A minibinder against a soybean reverse transcriptase zinc-binding domain-containing protein

A tryptophan stood near the middle of the site, on a helix crowded with other tryptophans. It belonged to the target, a reverse transcriptase zinc-binding domain-containing protein from Glycine subgen. Soja, whose partner was a helical minibinder of 91 residues. All structures and binding outcomes described here were predicted by computation, and none came from an assay.

Target sequence: MEEDTEHLFFHCSKVIPLWWESLSWVNYVGPFPQNPKQHFLQHIHGVTQGVRRDRWRWWWLALTWSIWQQRNKIIFSDDTFDANKIMDDASFLLWTWLRNLEKDFNISYSHWSSNLRSGFVY

Starting binder: DEELIEIARELSEILRQLRRIRRRVRRRLRSARASGSSEVEIIESSLRYVNSVIQAVAKQLFMVILAILASDDEESDEIIMEFFEILFYDD

The two are predicted to dock like this:
Amino acid sequence: MEEDTEHLFFHCSKVIPLWWESLSWVNYVGPFPQNPKQHFLQHIHGVTQGVRRDRWRWWWLALTWSIWQQRNKIIFSDDTFDANKIMDDASFLLWTWLRNLEKDFNISYSHWSSNLRSGFVY
Amino acid sequence: DEELIEIARELSEILRQLRRIRRRVRRRLRSARASGSSEVEIIESSLRYVNSVIQAVAKQLFMVILAILASDDEESDEIIMEFFEILFYDD
């Protein structure tokens, strides 16, 4: 059975709360977007003042990658959906990327993970 | 840059080809199960192998997409999205 990308990443009832929590970090106000392209572009170009747009772009990729990896594990390894693991994996991915992409980023993962929402605003 | 974009195109094509192979293996598996064939376990092993290769290529494509994002600005977002949709297509 083929599965729609929009359902997998944005409209599945288990995934929607992850996106709403993420959107709350950047003070998003509006309806939940319909498709992945509009979702990505709308939140890159329309985020409120004070948001670290580059980090949000990278978070979007980290979260969708982590959702996809979890789906693959469920399909091929009889694993179960684990929202906390998805968020933890995405948080760790973004932290490792920031350490390589931003010259002055030098905080511990412990600090990053305990204050994740604050990493997306100035 | 142009080199990263070309690499992403090549990985995308490889990924499409691997998914076509996976569909063929899935059809063979369904047929083997329906007929009670002794080949079911071999075909299941082939499917696991193809899926592992797909995941490895998908990881490579994802890393290239990330490199494009890190080296570029908002003008690359449309191109990034095109590769992202290919990356996460599922048959």

In the starting model, the binder's second and third helices lay against target Leu61, Trp65, Trp68 and their neighbours, while acidic binder residues paired with target Lys37, Arg53, Arg57 and Arg71. A script chose the binder mutations and applied each set to the best design so far, called the parent.

Mutant 1. Under E74I and F88N, predicted binding to the target was far worse. In the parent, loop residue Glu74 formed a salt bridge with target Arg53, and Phe88 of helix 3 lay against target Phe9, Trp65 and Trp68. The mutant could not be placed reliably on the target and was discarded. Losing the charge pair, the aromatic packing or both may have been responsible.

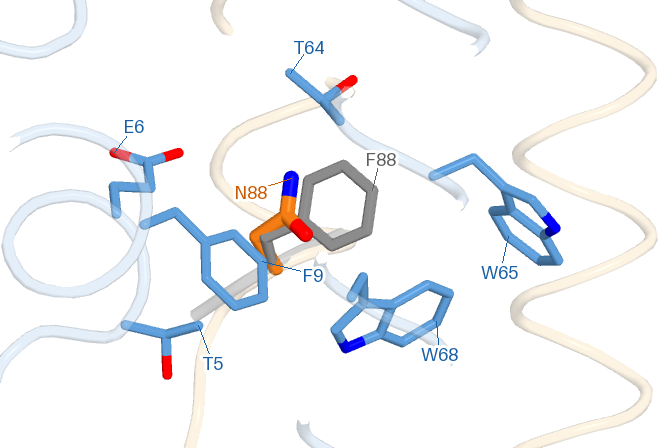
F88N, with the old side chain in gray, the new one in orange, and target residues including Phe9, Trp65 and Trp68 in blue. Dashes in these pictures mark polar contacts in a single prediction; some don't hold up in repeat predictions, and the text doesn't count them.

Mutant 2. Computed binding under E85D, L87M, F88W and D91S was roughly preserved, and the parent was retained. On helix 3, Met87 met target Trp65 as leucine had, while Trp88 kept target Phe9 but exchanged the two tryptophans for Thr64. Binder positions 85 and 91 gave up only glancing contacts. The end of this helix seemed to accept other large hydrophobic side chains.

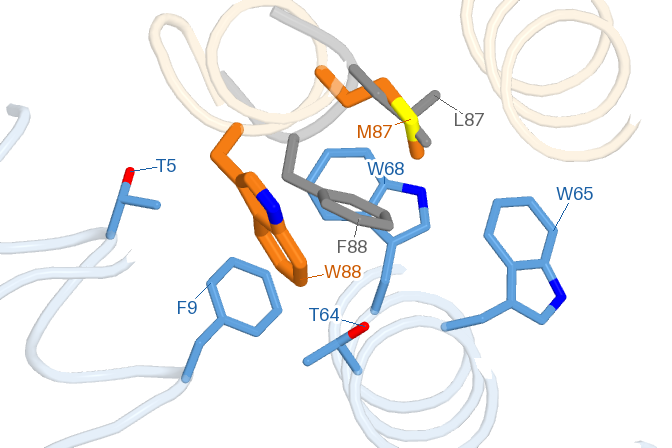
F88W and L87M beside target Phe9, Thr64, Trp65 and Trp68.

Mutant 3. When N51H and K59T were modeled, the complex was stabilized, and this mutant became the parent. On helix 2, Asn51 had touched target Phe76, whereas His51 reached Asn72 as well. Thr59 lay against target Trp65, as lysine had. An imidazole ring plausibly suited a spot between an amide and an aromatic ring, although neither mutation was tested alone.

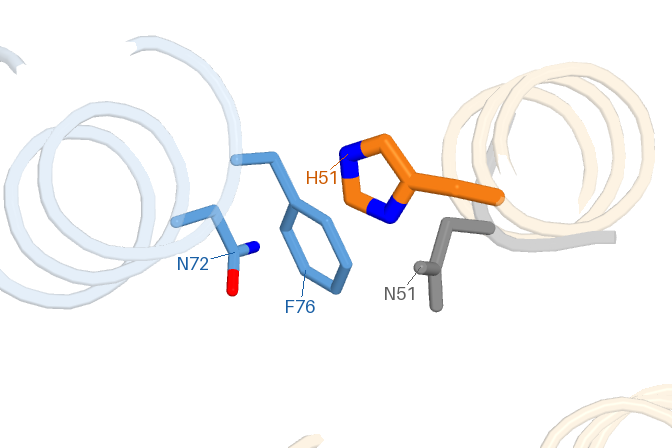
N51H beside target Asn72 and Phe76.

Mutant 4. Under A58G and E85R, binding was predicted to be much worse, and both were dropped. The methyl group of Ala58, on helix 2, had rested on target Trp68, while binder Glu85 had no lasting partner. No dependable arrangement of the complex emerged. Glycine may have cost packing and helix stability, and arginine reversed a charge in a binder facing several basic residues.

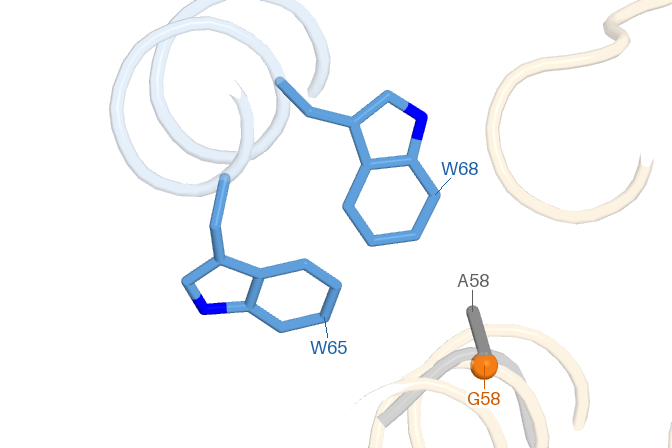
A58G beside target Trp65 and Trp68.

Mutant 5. Predicted binding under D77V and M81I was impaired, so the parent stood. Asp77 of helix 3 had paired with target Arg57 and touched Phe40 and Ile44, of which valine kept only Phe40. Binder Ile81 gained target Leu41 but lost methionine's contacts with Pro36 and Trp60. Either the missing salt bridge or the shorter reach of isoleucine could have explained the decline.

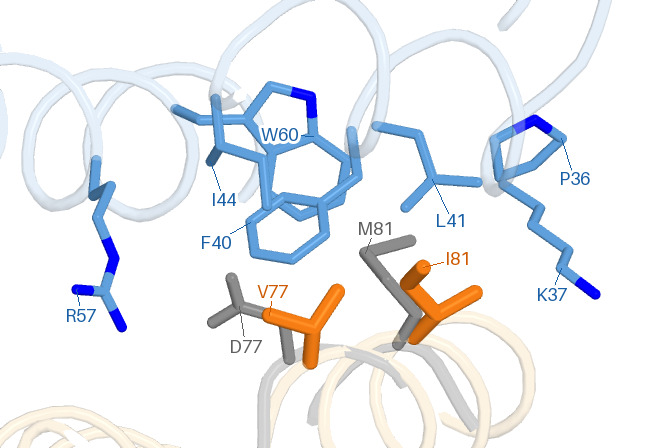
D77V and M81I among target Pro36, Phe40, Leu41, Arg57 and Trp60.

Mutant 6. When R19Q and F62L were modeled, the complex was stabilized, and both were carried forward. Leu62 on helix 2 kept phenylalanine's contacts with target Trp65 and Trp97, though not with Leu61. Position 19 on helix 1 only grazed target Trp68, before and after. Elsewhere, binder Arg26 settled against target Phe76 and binder Ile54 against target Trp68, while some other packing was lost. The gain may therefore have come from a small resettling of the interface.

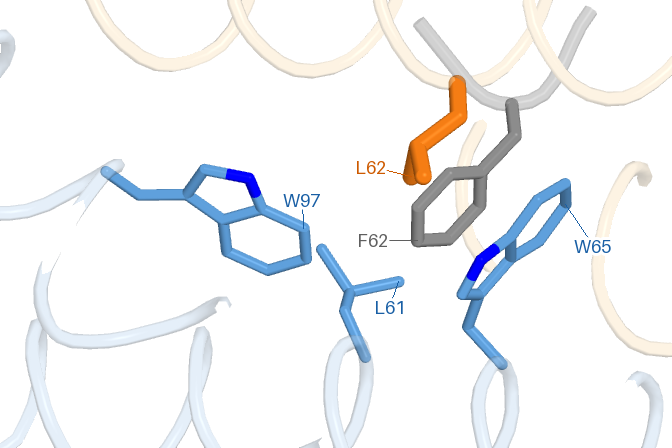
F62L beside target Leu61, Trp65 and Trp97.

Mutant 7. Under A58G and V64T, computed binding was worse, and the parent was kept. Binder Ala58 had fitted against target Trp65 and Trp68, but glycine merely brushed Trp65. Position 64, also on helix 2, made no persistent contact in either form. The lost methyl group was the likelier cause, although threonine could have affected the binder's own fold.

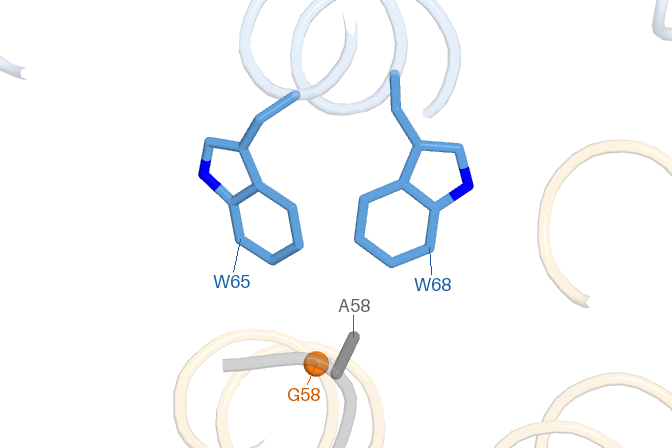
A58G with the rings of target Trp65 and Trp68.

Mutant 8. Predicted binding under R26N, H51W, I65F and F84V was essentially preserved, and the mutant was not adopted. On helix 1, Asn26 lost arginine's salt bridge to target Glu2 and its contact with Phe76. Binder Trp51 still met target Asn72 and Phe76, and binder Phe65 remained at the fringe of target Leu61. On helix 3, Val84 held target Trp60 and Thr64 but released Phe10 and Pro36. New interactions, including a salt bridge from binder Glu78 to target Lys37, may have offset the losses.

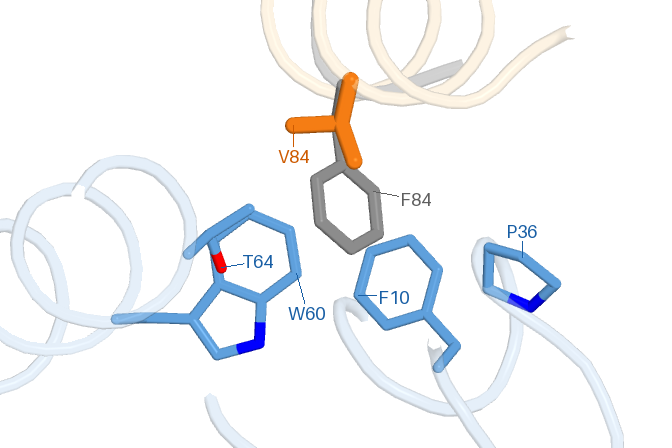
F84V among target Phe10, Pro36, Trp60 and Thr64.

Mutant 9. When L62A, L66K, E85R and Y89N were modeled, the complex was severely destabilized, and the set was rejected. Binder Leu62 and Leu66 had both leaned on target Trp97, with Leu62 also on Trp65, whereas positions 85 and 89 had no regular partners. The mutant found no trustworthy placement. Shortening one leucine and charging the other probably spoiled a hydrophobic patch, but E85R, shared with mutant 4, could not be excluded.

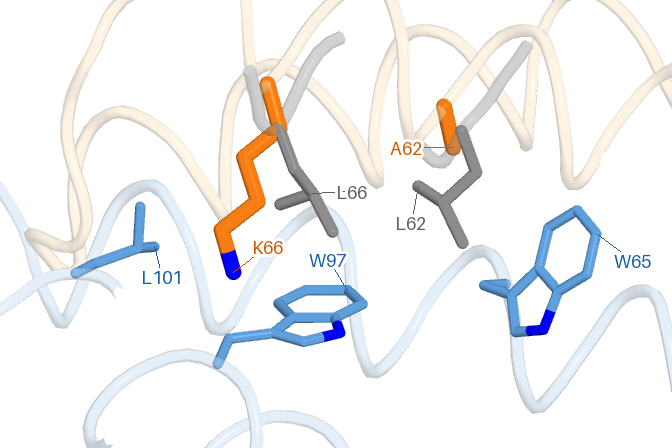
L62A and L66K, laid onto the parent's pose, beside target Trp65, Trp97 and Leu101.

Mutant 10. Under R26V, A58F, E85V and L87F, expected binding was far worse, and the parent remained. The binder shifted, and its Val26 touched target Ile75 in place of Glu2 and Phe76. Binder Phe58 kept target Trp65 but lost Trp68, binder Phe87 spanned both rings where leucine had met only Trp68, and position 85 stayed free. A phenyl ring in a space fitted to alanine may have forced the shift.

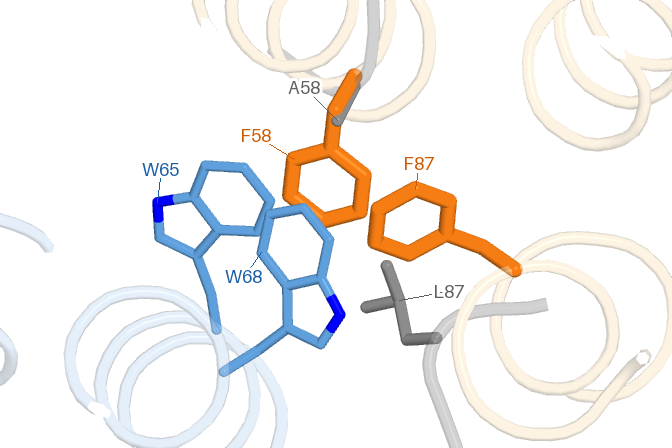
L87F and A58F beside target Trp65 and Trp68, with the parent laid onto the mutant's pose.

Mutant 11. Modeled binding under H51R and D90Q was largely preserved, with no change of parent. Binder Arg51 kept target Phe76 but lost Asn72. In the terminal loop, Gln90 gave up aspartate's salt bridge and backbone hydrogen bond to target Arg71. These links were perhaps worth little in competition with water, or were balanced by new packing of binder Phe84 against target Leu61 and Trp65.

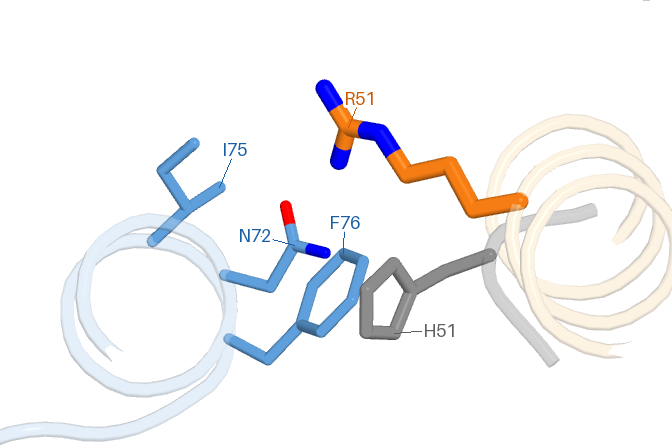
H51R beside target Asn72, Ile75 and Phe76.

Mutant 12. When L47F, R48A, I65V and I80L were modeled, the complex was stabilized, giving a new parent. Leu80 on helix 3 added target Leu61 to isoleucine's contacts with Phe40 and Trp60. From helix 2, Val65 settled onto the same Leu61, which its predecessor had scarcely reached. Binder Phe47 stayed on target Phe76, and position 48 remained out of contact. Closer packing around target Leu61 was a reasonable explanation, though no single mutation could be credited.

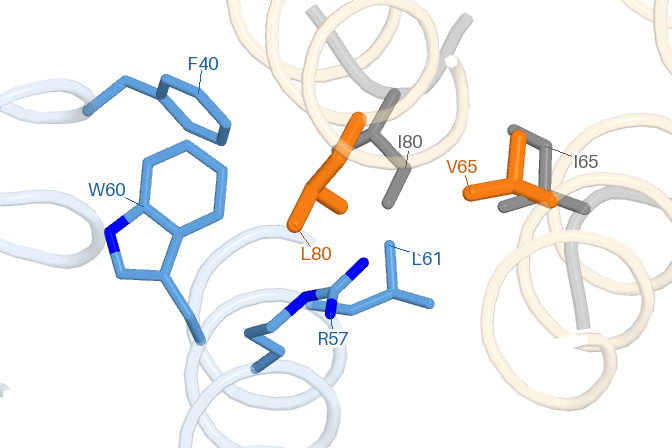
I80L and I65V among target Phe40, Arg57, Trp60 and Leu61.

Mutant 13. Under S31R and F84E, predicted binding was much worse, and neither was kept. Binder Phe84 had nestled among target Phe10, Pro36, His39, Trp60 and Thr64. Glutamate held none of them, and the binder lay differently on the target. Since position 31 on helix 1 had no stable contact before or after, the cost of burying a carboxylate was the probable cause.

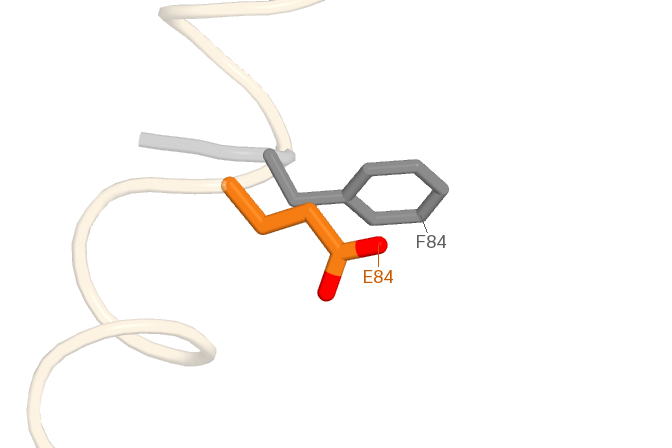
F84E, with the parent laid onto the mutant's pose and no target residue near enough to draw.

Mutant 14. Computed binding under I54V, M81F, F83I and L87I was greatly impaired, and the mutant was set aside. Binder Val54 no longer reached target Trp68, and Ile83 lost phenylalanine's hold on target Leu61 and Trp65. Binder Ile87 also left Trp65, although it stayed on Trp68 and added a backbone hydrogen bond there. Binder Phe81 gained target Pro36 and Trp60, apparently too little to repay the thinner packing at the centre.

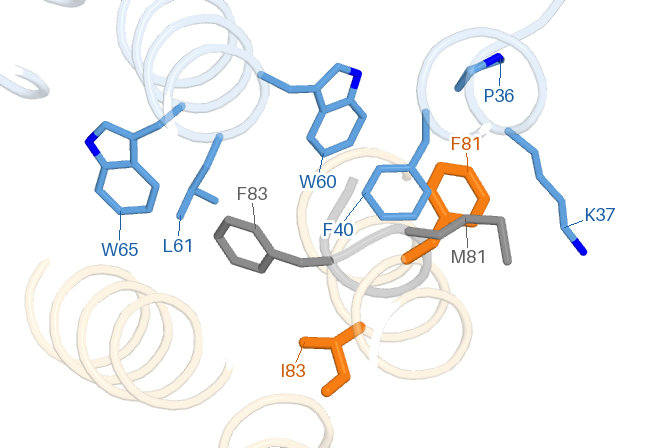
M81F and F83I among target Pro36, Phe40, Trp60, Leu61 and Trp65.

Mutant 15. When F47L, L66F, A70V and D77E were modeled, the complex was about as stable as before, and the parent was retained. Binder Phe66 matched leucine's contacts with target Trp58, Leu61, Trp97 and Leu101, while Val70 pressed closer to Trp58 and Leu101 than alanine had. Binder Leu47 lost target Phe76, and Glu77, despite keeping the charge, lost the salt bridges to target Arg53 and Arg57. Gains and losses may have cancelled.

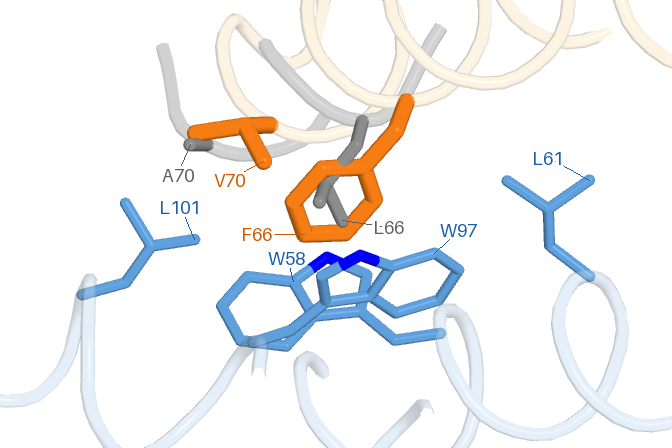
L66F and A70V among target Trp58, Leu61, Trp97 and Leu101.

Mutant 16. Under L66I and F84E, binding was predicted to be far worse, and both were rejected. The binder adopted another orientation, in which Ile66 had left the patch around target Trp97 and Glu84 the pocket beside target Trp60. The resemblance to mutant 13 pointed to the glutamate, although isoleucine may have contributed.

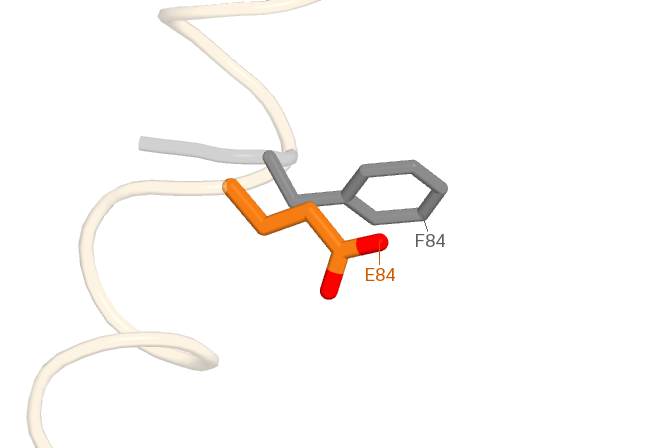
F84E, with the parent superposed on the mutant's pose and no target residue within drawing range.

The best design overall was mutant 12, which carried R19Q, L47F, R48A, N51H, K59T, F62L, I65V and I80L. Its predicted binding was far better than that of the starting binder, and its interface was modeled with confidence.

Final binder: DEELIEIARELSEILRQLQRIRRRVRRRLRSARASGSSEVEIIESSFAYVHSVIQAVATQLLMVVLAILASDDEESDEILMEFFEILFYDD

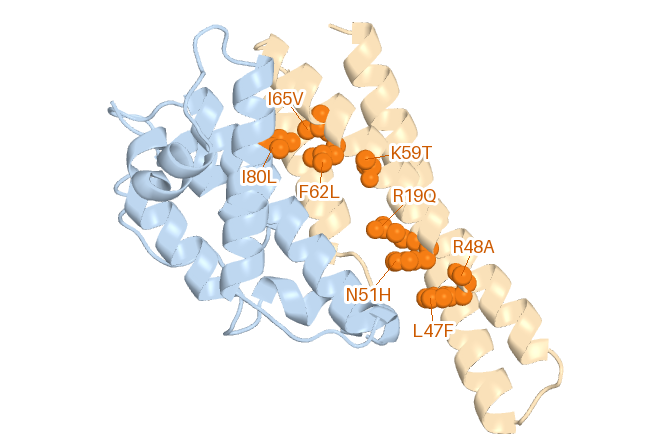
The final complex, with the target in pale blue, the binder in pale orange and side chains that differ from the start as orange spheres.

The predictions favored a continuous hydrophobic face across binder helices 2 and 3. On helix 2 this meant a small alanine at 58 against target Trp65 and Trp68, with larger nonpolar residues at 54, 62, 65 and 66 covering target Trp68, Leu61 and Trp97. On helix 3 it meant leucine at 80 and hydrophobic side chains at 81, 83, 84, 87 and 88, with some latitude in shape. At the margins, the best design placed rings at 47 and 51 against target Phe76 and aspartate at 77 beside target Arg53 and Arg57, although the salt bridges of positions 77 and 90 could be lost without a clear penalty in some combinations. Because mutations always came in groups, the changes to avoid were inferred: glycine or a bulky ring at 58, trimmed packing around target Trp65, arginine at 85, and polar or charged residues at 66, 88 and, most clearly, 84.